A protein surface crowded with arginine and lysine poses a double problem for a binder. These side chains end in positive charges but have long nonpolar stems, and any charge buried on binding gives up its contact with water. The regulatory protein RecX from Actinomycetes presents such a site, here approached by a helical minibinder of 78 residues. All structures and binding outcomes that follow are computed, and none is measured.

The target sequence is: MPPAELPPEERYKKAKEICFDLLAVRARTQEELRQALRRKGFDEETSETLLGKLDRAGLVNDAEFAELWVKSRHTTQGLSRTALMAELRRKGVDDEVAAQAAGEVDRESEEQMARELVRKRLGSLGNVDEQTALRRLLGFLARKGYPQGLAYTVIKEELREYGAESTLLDDAVID

The starting binder is: MKVSKYELLRQQQELEEQRDALEFYEEFGVGSAEDLIEAAAAAEGLNIDDLTPEQTAEIIRQLKAAIDKQLAEIEKQL

Here is the predicted structure of the unmutated complex.
Amino acid sequence: MPPAELPPEERYKKAKEICFDLLAVRARTQEELRQALRRKGFDEETSETLLGKLDRAGLVNDAEFAELWVKSRHTTQGLSRTALMAELRRKGVDDEVAAQAAGEVDRESEEQMARELVRKRLGSLGNVDEQTALRRLLGFLARKGYPQGLAYTVIKEELREYGAESTLLDDAVID
Amino acid sequence: MKVSKYELLRQQQELEEQRDALEFYEEFGVGSAEDLIEAAAAAEGLNIDDLTPEQTAEIIRQLKAAIDKQLAEIEKQL
């Protein structure tokens, strides 16, 4: 039965059940819940009344969602701050809230993550020439959202260190 | 043994998250779906670093179709 055909009391109860089912599995942004209710045919007044109550009860909090999202995705997938902000924007998080959450990943931590990603990827590139390695590593960091300038600097430094480490090890064994 | 409502909702959430990440990646070429795409490419003997845009789009299309089929099956059980 479409929500508009229900008594107002039953309509609100159904909307609440939908939101609680979604929240039982994971945190949601206000926009995610709003869109879920819209897809089910609920009117804007019912939806905004419920979302306001959920916000006041602390059951929906976009800032908390953003902080958890940033920590999880940066740690597990190495996404750059720029990529994280774009993902949060798609989920309906306000730009200022998203920027503050992404700011928990400072520039030095972001640069260090890029270096760790390159080091891991170097181990799996196989025996390729420098131009091919550079192209593949630039594409890899671009897919993580790192700016081209930072990516290029990091990759050149890591390729130099990778070669130097191999040379130093060989020299040590010989002598 | 019957799958609980909670487990169905959890499976639905995971699939929806994967689908959204694939749509984001399709539009922007970056994001959380890279691991899914890389695994799918590897299953076909392809390296993600060497994919053409056309190959990437086809992989994403196939992944979304499989997800949509699974989501439809979960919805029947809910």

Every change is made in the binder, and the residues it is said to contact belong to the target. Each mutant is built on, and compared with, the best design so far.

The first mutant combines F24R and V30D. F24, in helix 1, rests on the target's A86, E87 and R90, while V30, in the following loop, leans on R143. According to the prediction, the pair makes the binder far worse at holding the target, and is discarded. No reliable complex emerges. Putting charges into two nonpolar contacts is a plausible cause, though their effects cannot be separated.

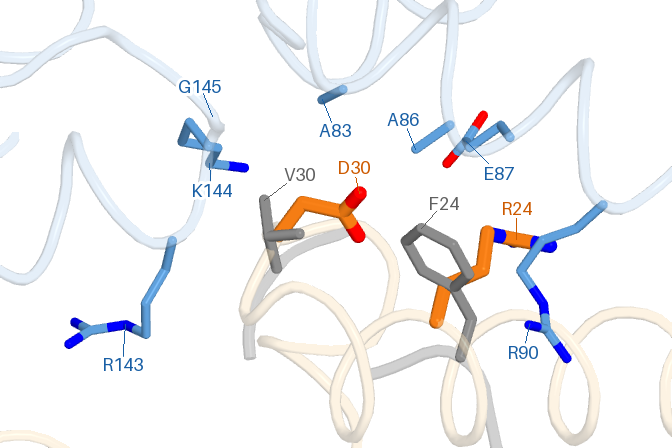
F24R and V30D near the target's A86, E87, R90 and R143, with old side chains gray, new ones orange and target residues blue. Throughout, dashed lines are the polar contacts of just the one model drawn; the text goes by what most predictions agree on, which may be fewer bonds.

L9F enlarges a helix 1 residue lying against the target's D21, and E38Q neutralizes a helix 2 residue paired with R121. With these changes, the target is expected to find the binder a much looser partner. The placement becomes uncertain, perhaps through the lost salt bridge, the added bulk or both.

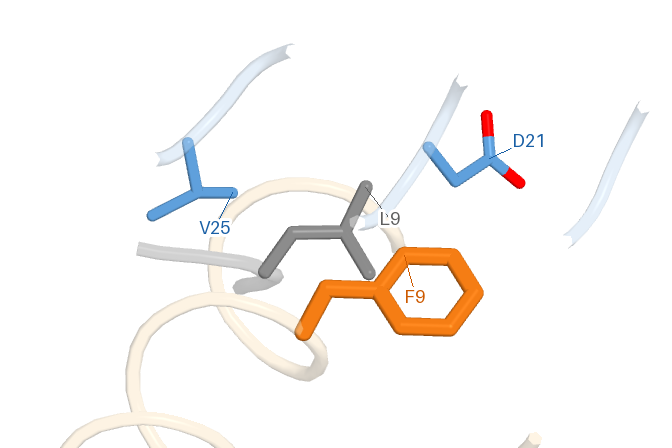
L9F beside the target's D21 and V25.

Next come S32D and D35E. The binder's loop residue S32 hydrogen-bonds to R73 and E87, while D35, in helix 2, only grazes K144. This variant is dropped, with far weaker predicted binding. Its position on the target is unresolved, but an aspartate would plausibly repel E87 where the serine can donate a hydrogen bond.

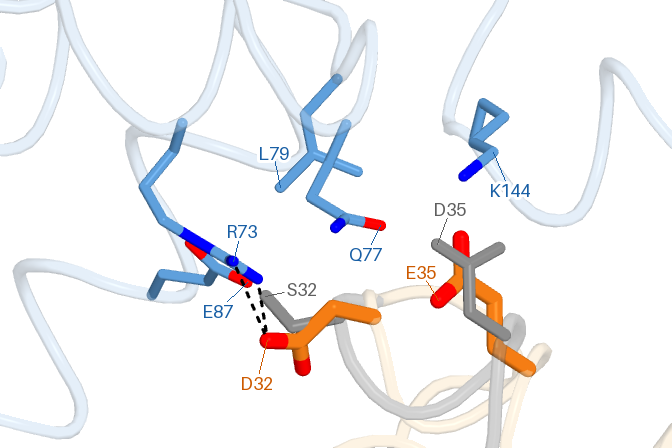
S32D and D35E among the target's R73, Q77, E87 and K144.

E23P replaces a helix 1 glutamate paired with R90, and E75D shortens a helix 3 residue that brushes K40. The modelled interaction is roughly preserved, and the starting design stays. P23 has no lasting contact and D75 still brushes K40. The binder's D20 also loses R90, while D35 gains a salt bridge to K144, which may compensate.

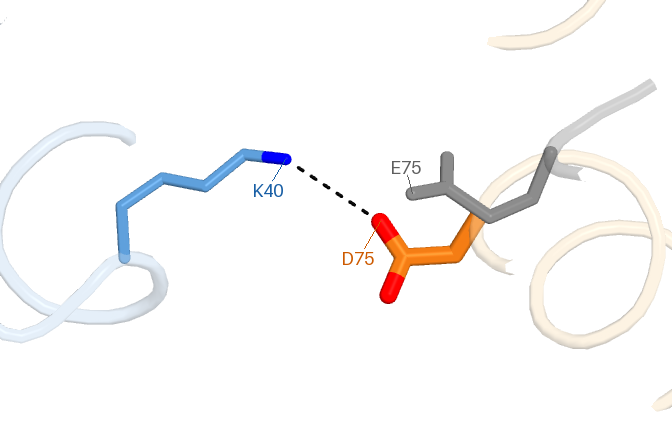
E75D near the target's K40.

E17F removes a helix 1 salt bridge to R73, and G31D alters a loop glycine whose backbone hydrogen-bonds to that of R143. Modelled with the target, this mutant seems a much weaker binder. It finds no dependable pose. Glycine permits backbone angles that other residues resist, so the loop may be distorted, although E17F could also be responsible.

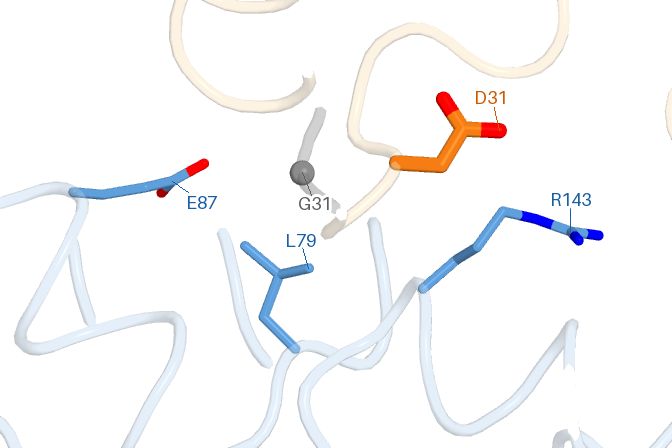
G31D with the target's L79, E87 and R143.

D20N and E23N neutralize two helix 1 acids, both paired with R90 and the former also with K91. Together they likely make a looser binder, and neither is kept. N20 has no persistent partner and N23 scarcely reaches R90, suggesting that amides cannot make up for removing both charges.

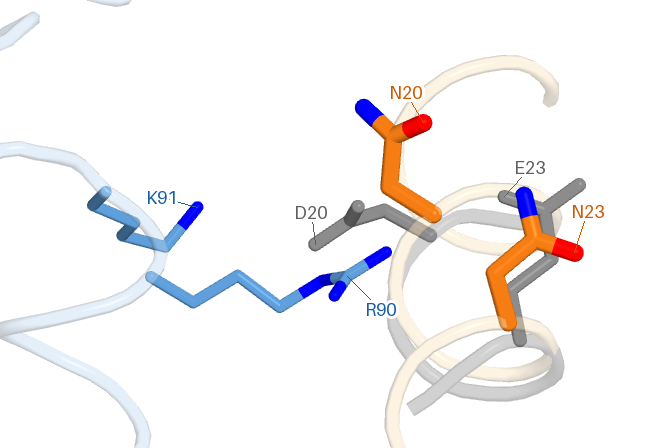
D20N and E23N facing the target's R90 and K91.

A21S and F28Y each add a hydroxyl to a helix 1 residue with no stable target contact. The prediction has the binder holding the target better, and this becomes the best design so far. Neither new residue engages the target. The binder's E17 now lies against W69, but the contacts do not clearly explain the gain.

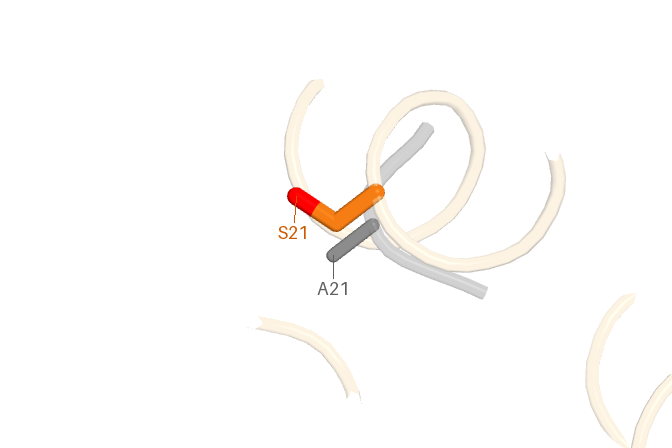
A21S, with no target residue close enough to be drawn.

Q12R and E17Y both fall in helix 1. Q12 has no regular partner, whereas E17 now pairs with R26 and R73 besides touching W69. The target should, by the calculation, find this mutant a looser partner, so it is set aside. Y17 lies against W69, R73 and K91 and hydrogen-bonds to R73, but the salt bridges are gone, as is the bond from the binder's S32 to R73. R12 sits near the like-charged K40. Any of these could contribute.

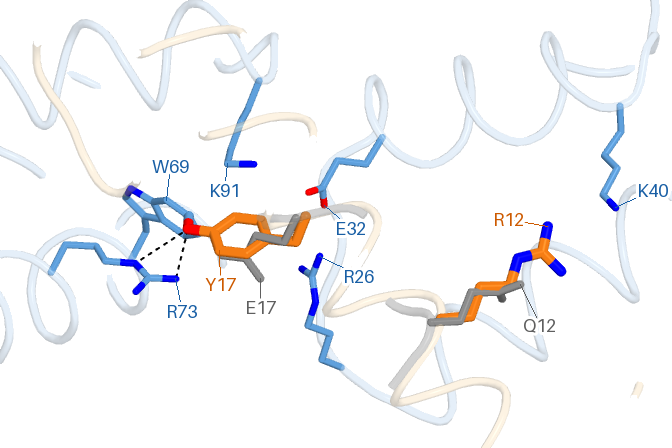
E17Y and Q12R with the target's R26, K40, W69, R73 and K91.

E34R reverses a helix 2 charge that lies against R143 and pairs with both R143 and K144. It comes with E75D, at the glancing K40 contact. This variant is dropped, as computed binding is far worse. No trustworthy pose results. Since E75D was tolerated earlier, repulsion of R34 by its basic neighbors is the likelier cause.

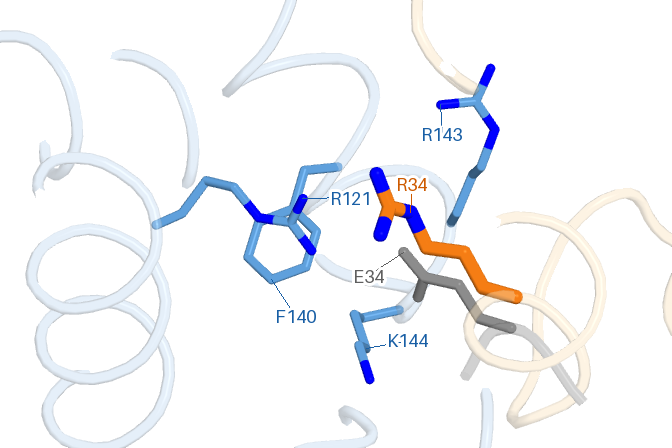
E34R beside the target's R121, F140, R143 and K144.

Q12R, at the unengaged helix 1 position, is now joined by V30Y, where the loop valine touches R143. The predicted interaction is strengthened, and both changes are carried forward. Y30 spreads across A83, A86, R143 and G145, whereas R12 again merely approaches K40. The ring covering small residues and an arginine stem is the probable benefit, although it is not tested alone.

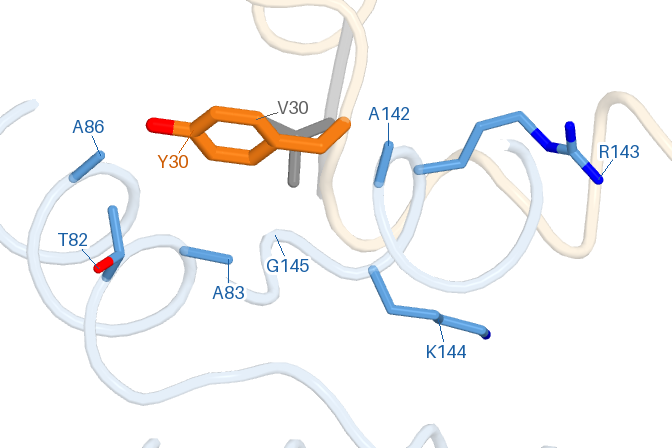
V30Y with the target's A83, A86, R143 and G145.

K5N and D20L remove helix 1 charges, K5 being paired with the target's D21, and D20 with R90 and K91. In the model this mutant seems no different as a binder, and it is not adopted. Neither replacement holds a contact. The binder's E17 switches from R73 to K91, which may offset part of the loss.

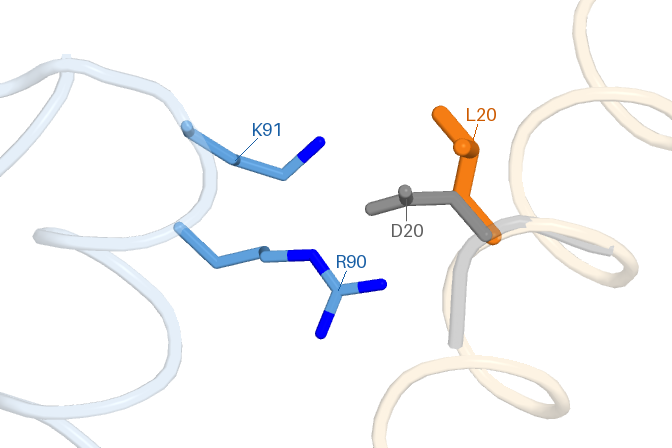
D20L near the target's R90 and K91.

E23R and E34K reverse the acids paired with R90 and with R143 and K144, respectively. They likely make a far looser binder, and are rejected. The complex cannot be placed with confidence. As with E34R, positive charge directed at a positive surface is the natural suspect.

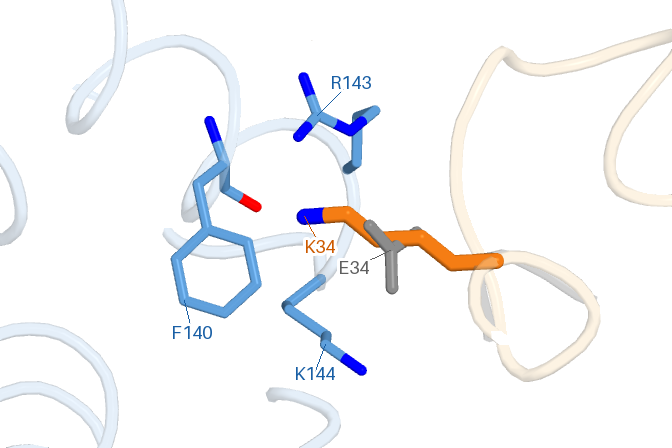
E34K near the target's F140, R143 and K144, with the variant laid onto the earlier design's pose.

E16S changes a helix 1 residue without a settled contact, and E17Y again replaces the glutamate that meets R26, R73 and W69. According to the prediction, the binder holds the target better, making this the best design so far. S16 touches and hydrogen-bonds to R26, while Y17 lies against R26 and W69. The binder's R12 gains V25 and its E34 gains F140, as K5 and L9 leave the target's D21. Since E17Y also appeared in a mutant predicted to be weaker, its value seems to depend on its surroundings, perhaps on S16 sharing R26.

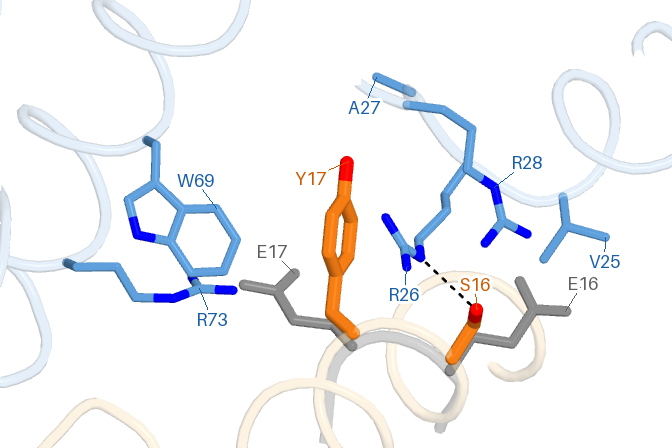
E17Y and E16S with the target's V25, R26, W69 and R73, the old binder laid onto the new pose.

D20R reverses the acid paired with R90 and K91, and E34D shortens the one touching F140, R143 and K144. The target is predicted to find this a much looser partner, and the mutant is discarded. The pose shifts, R20 faces the like charges of R26, R90 and K91, and S16 loses its hydrogen bond. D34 keeps its salt bridges but loses F140. Repulsion at position 20 probably matters most.

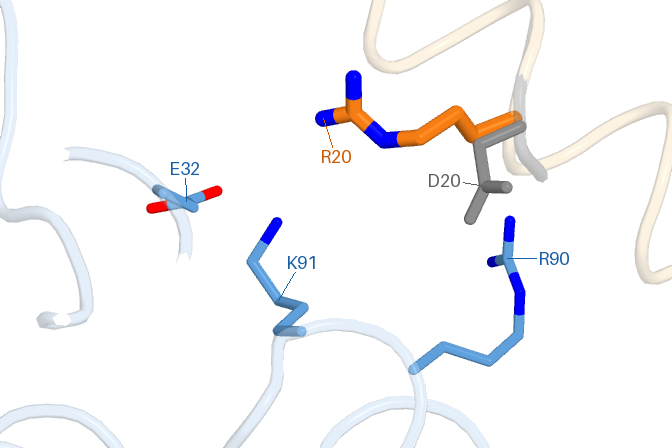
D20R near the target's E32, R90 and K91, with the old binder laid onto the new pose.

F24Q replaces the ring resting on A86, E87 and R90, and D35P replaces a helix 2 acid now paired with K144. This variant is dropped, with far poorer predicted binding. Q24 retains E87 and R90 but not A86, P35 touches Q77 instead of K144, and the binder's E34 loses F140. Reduced nonpolar contact and a proline disturbing the helix could both contribute.

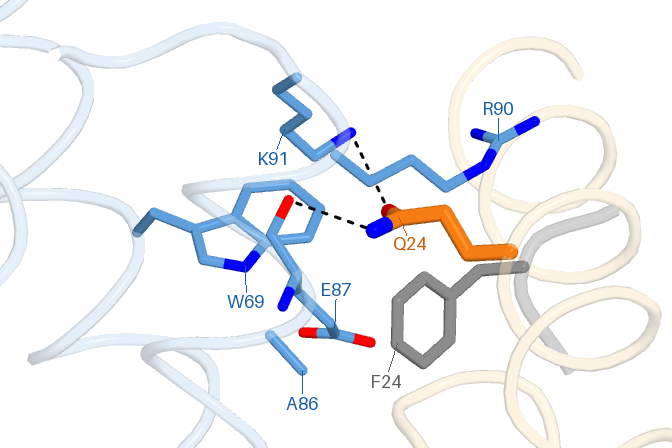
F24Q with the target's A86, E87 and R90.

The best design overall is the one that introduced E16S and E17Y, and it also carries Q12R, A21S, F28Y and V30Y. Its modelled interface is confident, and it is predicted to bind far better than the start.

Its sequence is: MKVSKYELLRQRQELSYQRDSLEFYEEYGYGSAEDLIEAAAAAEGLNIDDLTPEQTAEIIRQLKAAIDKQLAEIEKQL

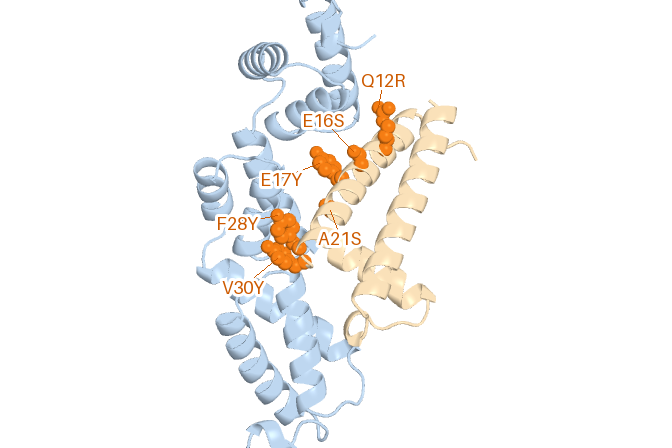
The final complex, with the target pale blue, the binder pale orange and side chains that differ from the start as orange spheres.

For this target, the predictions favor acids facing the basic residues, with aromatic rings covering the nonpolar surface between them. The binder's E34 and D35 meet K144, E38 meets R121, and D49 and D50 meet R136, with E34 and D49 also engaging R143. D20 and E27 address R90, although individual salt bridges there appear negotiable. F24 and Y30 cover the patch around A86, and Y17 suits R26 and W69 when accompanied by S16. The loop favors glycine at 31 and serine at 32 for its hydrogen bonds.

The predictions disfavor positive charge at binder positions 20, 23 and 34, acids at 30 to 32, and polar replacements for F24. Because the changes come in pairs, each of these preferences remains an inference.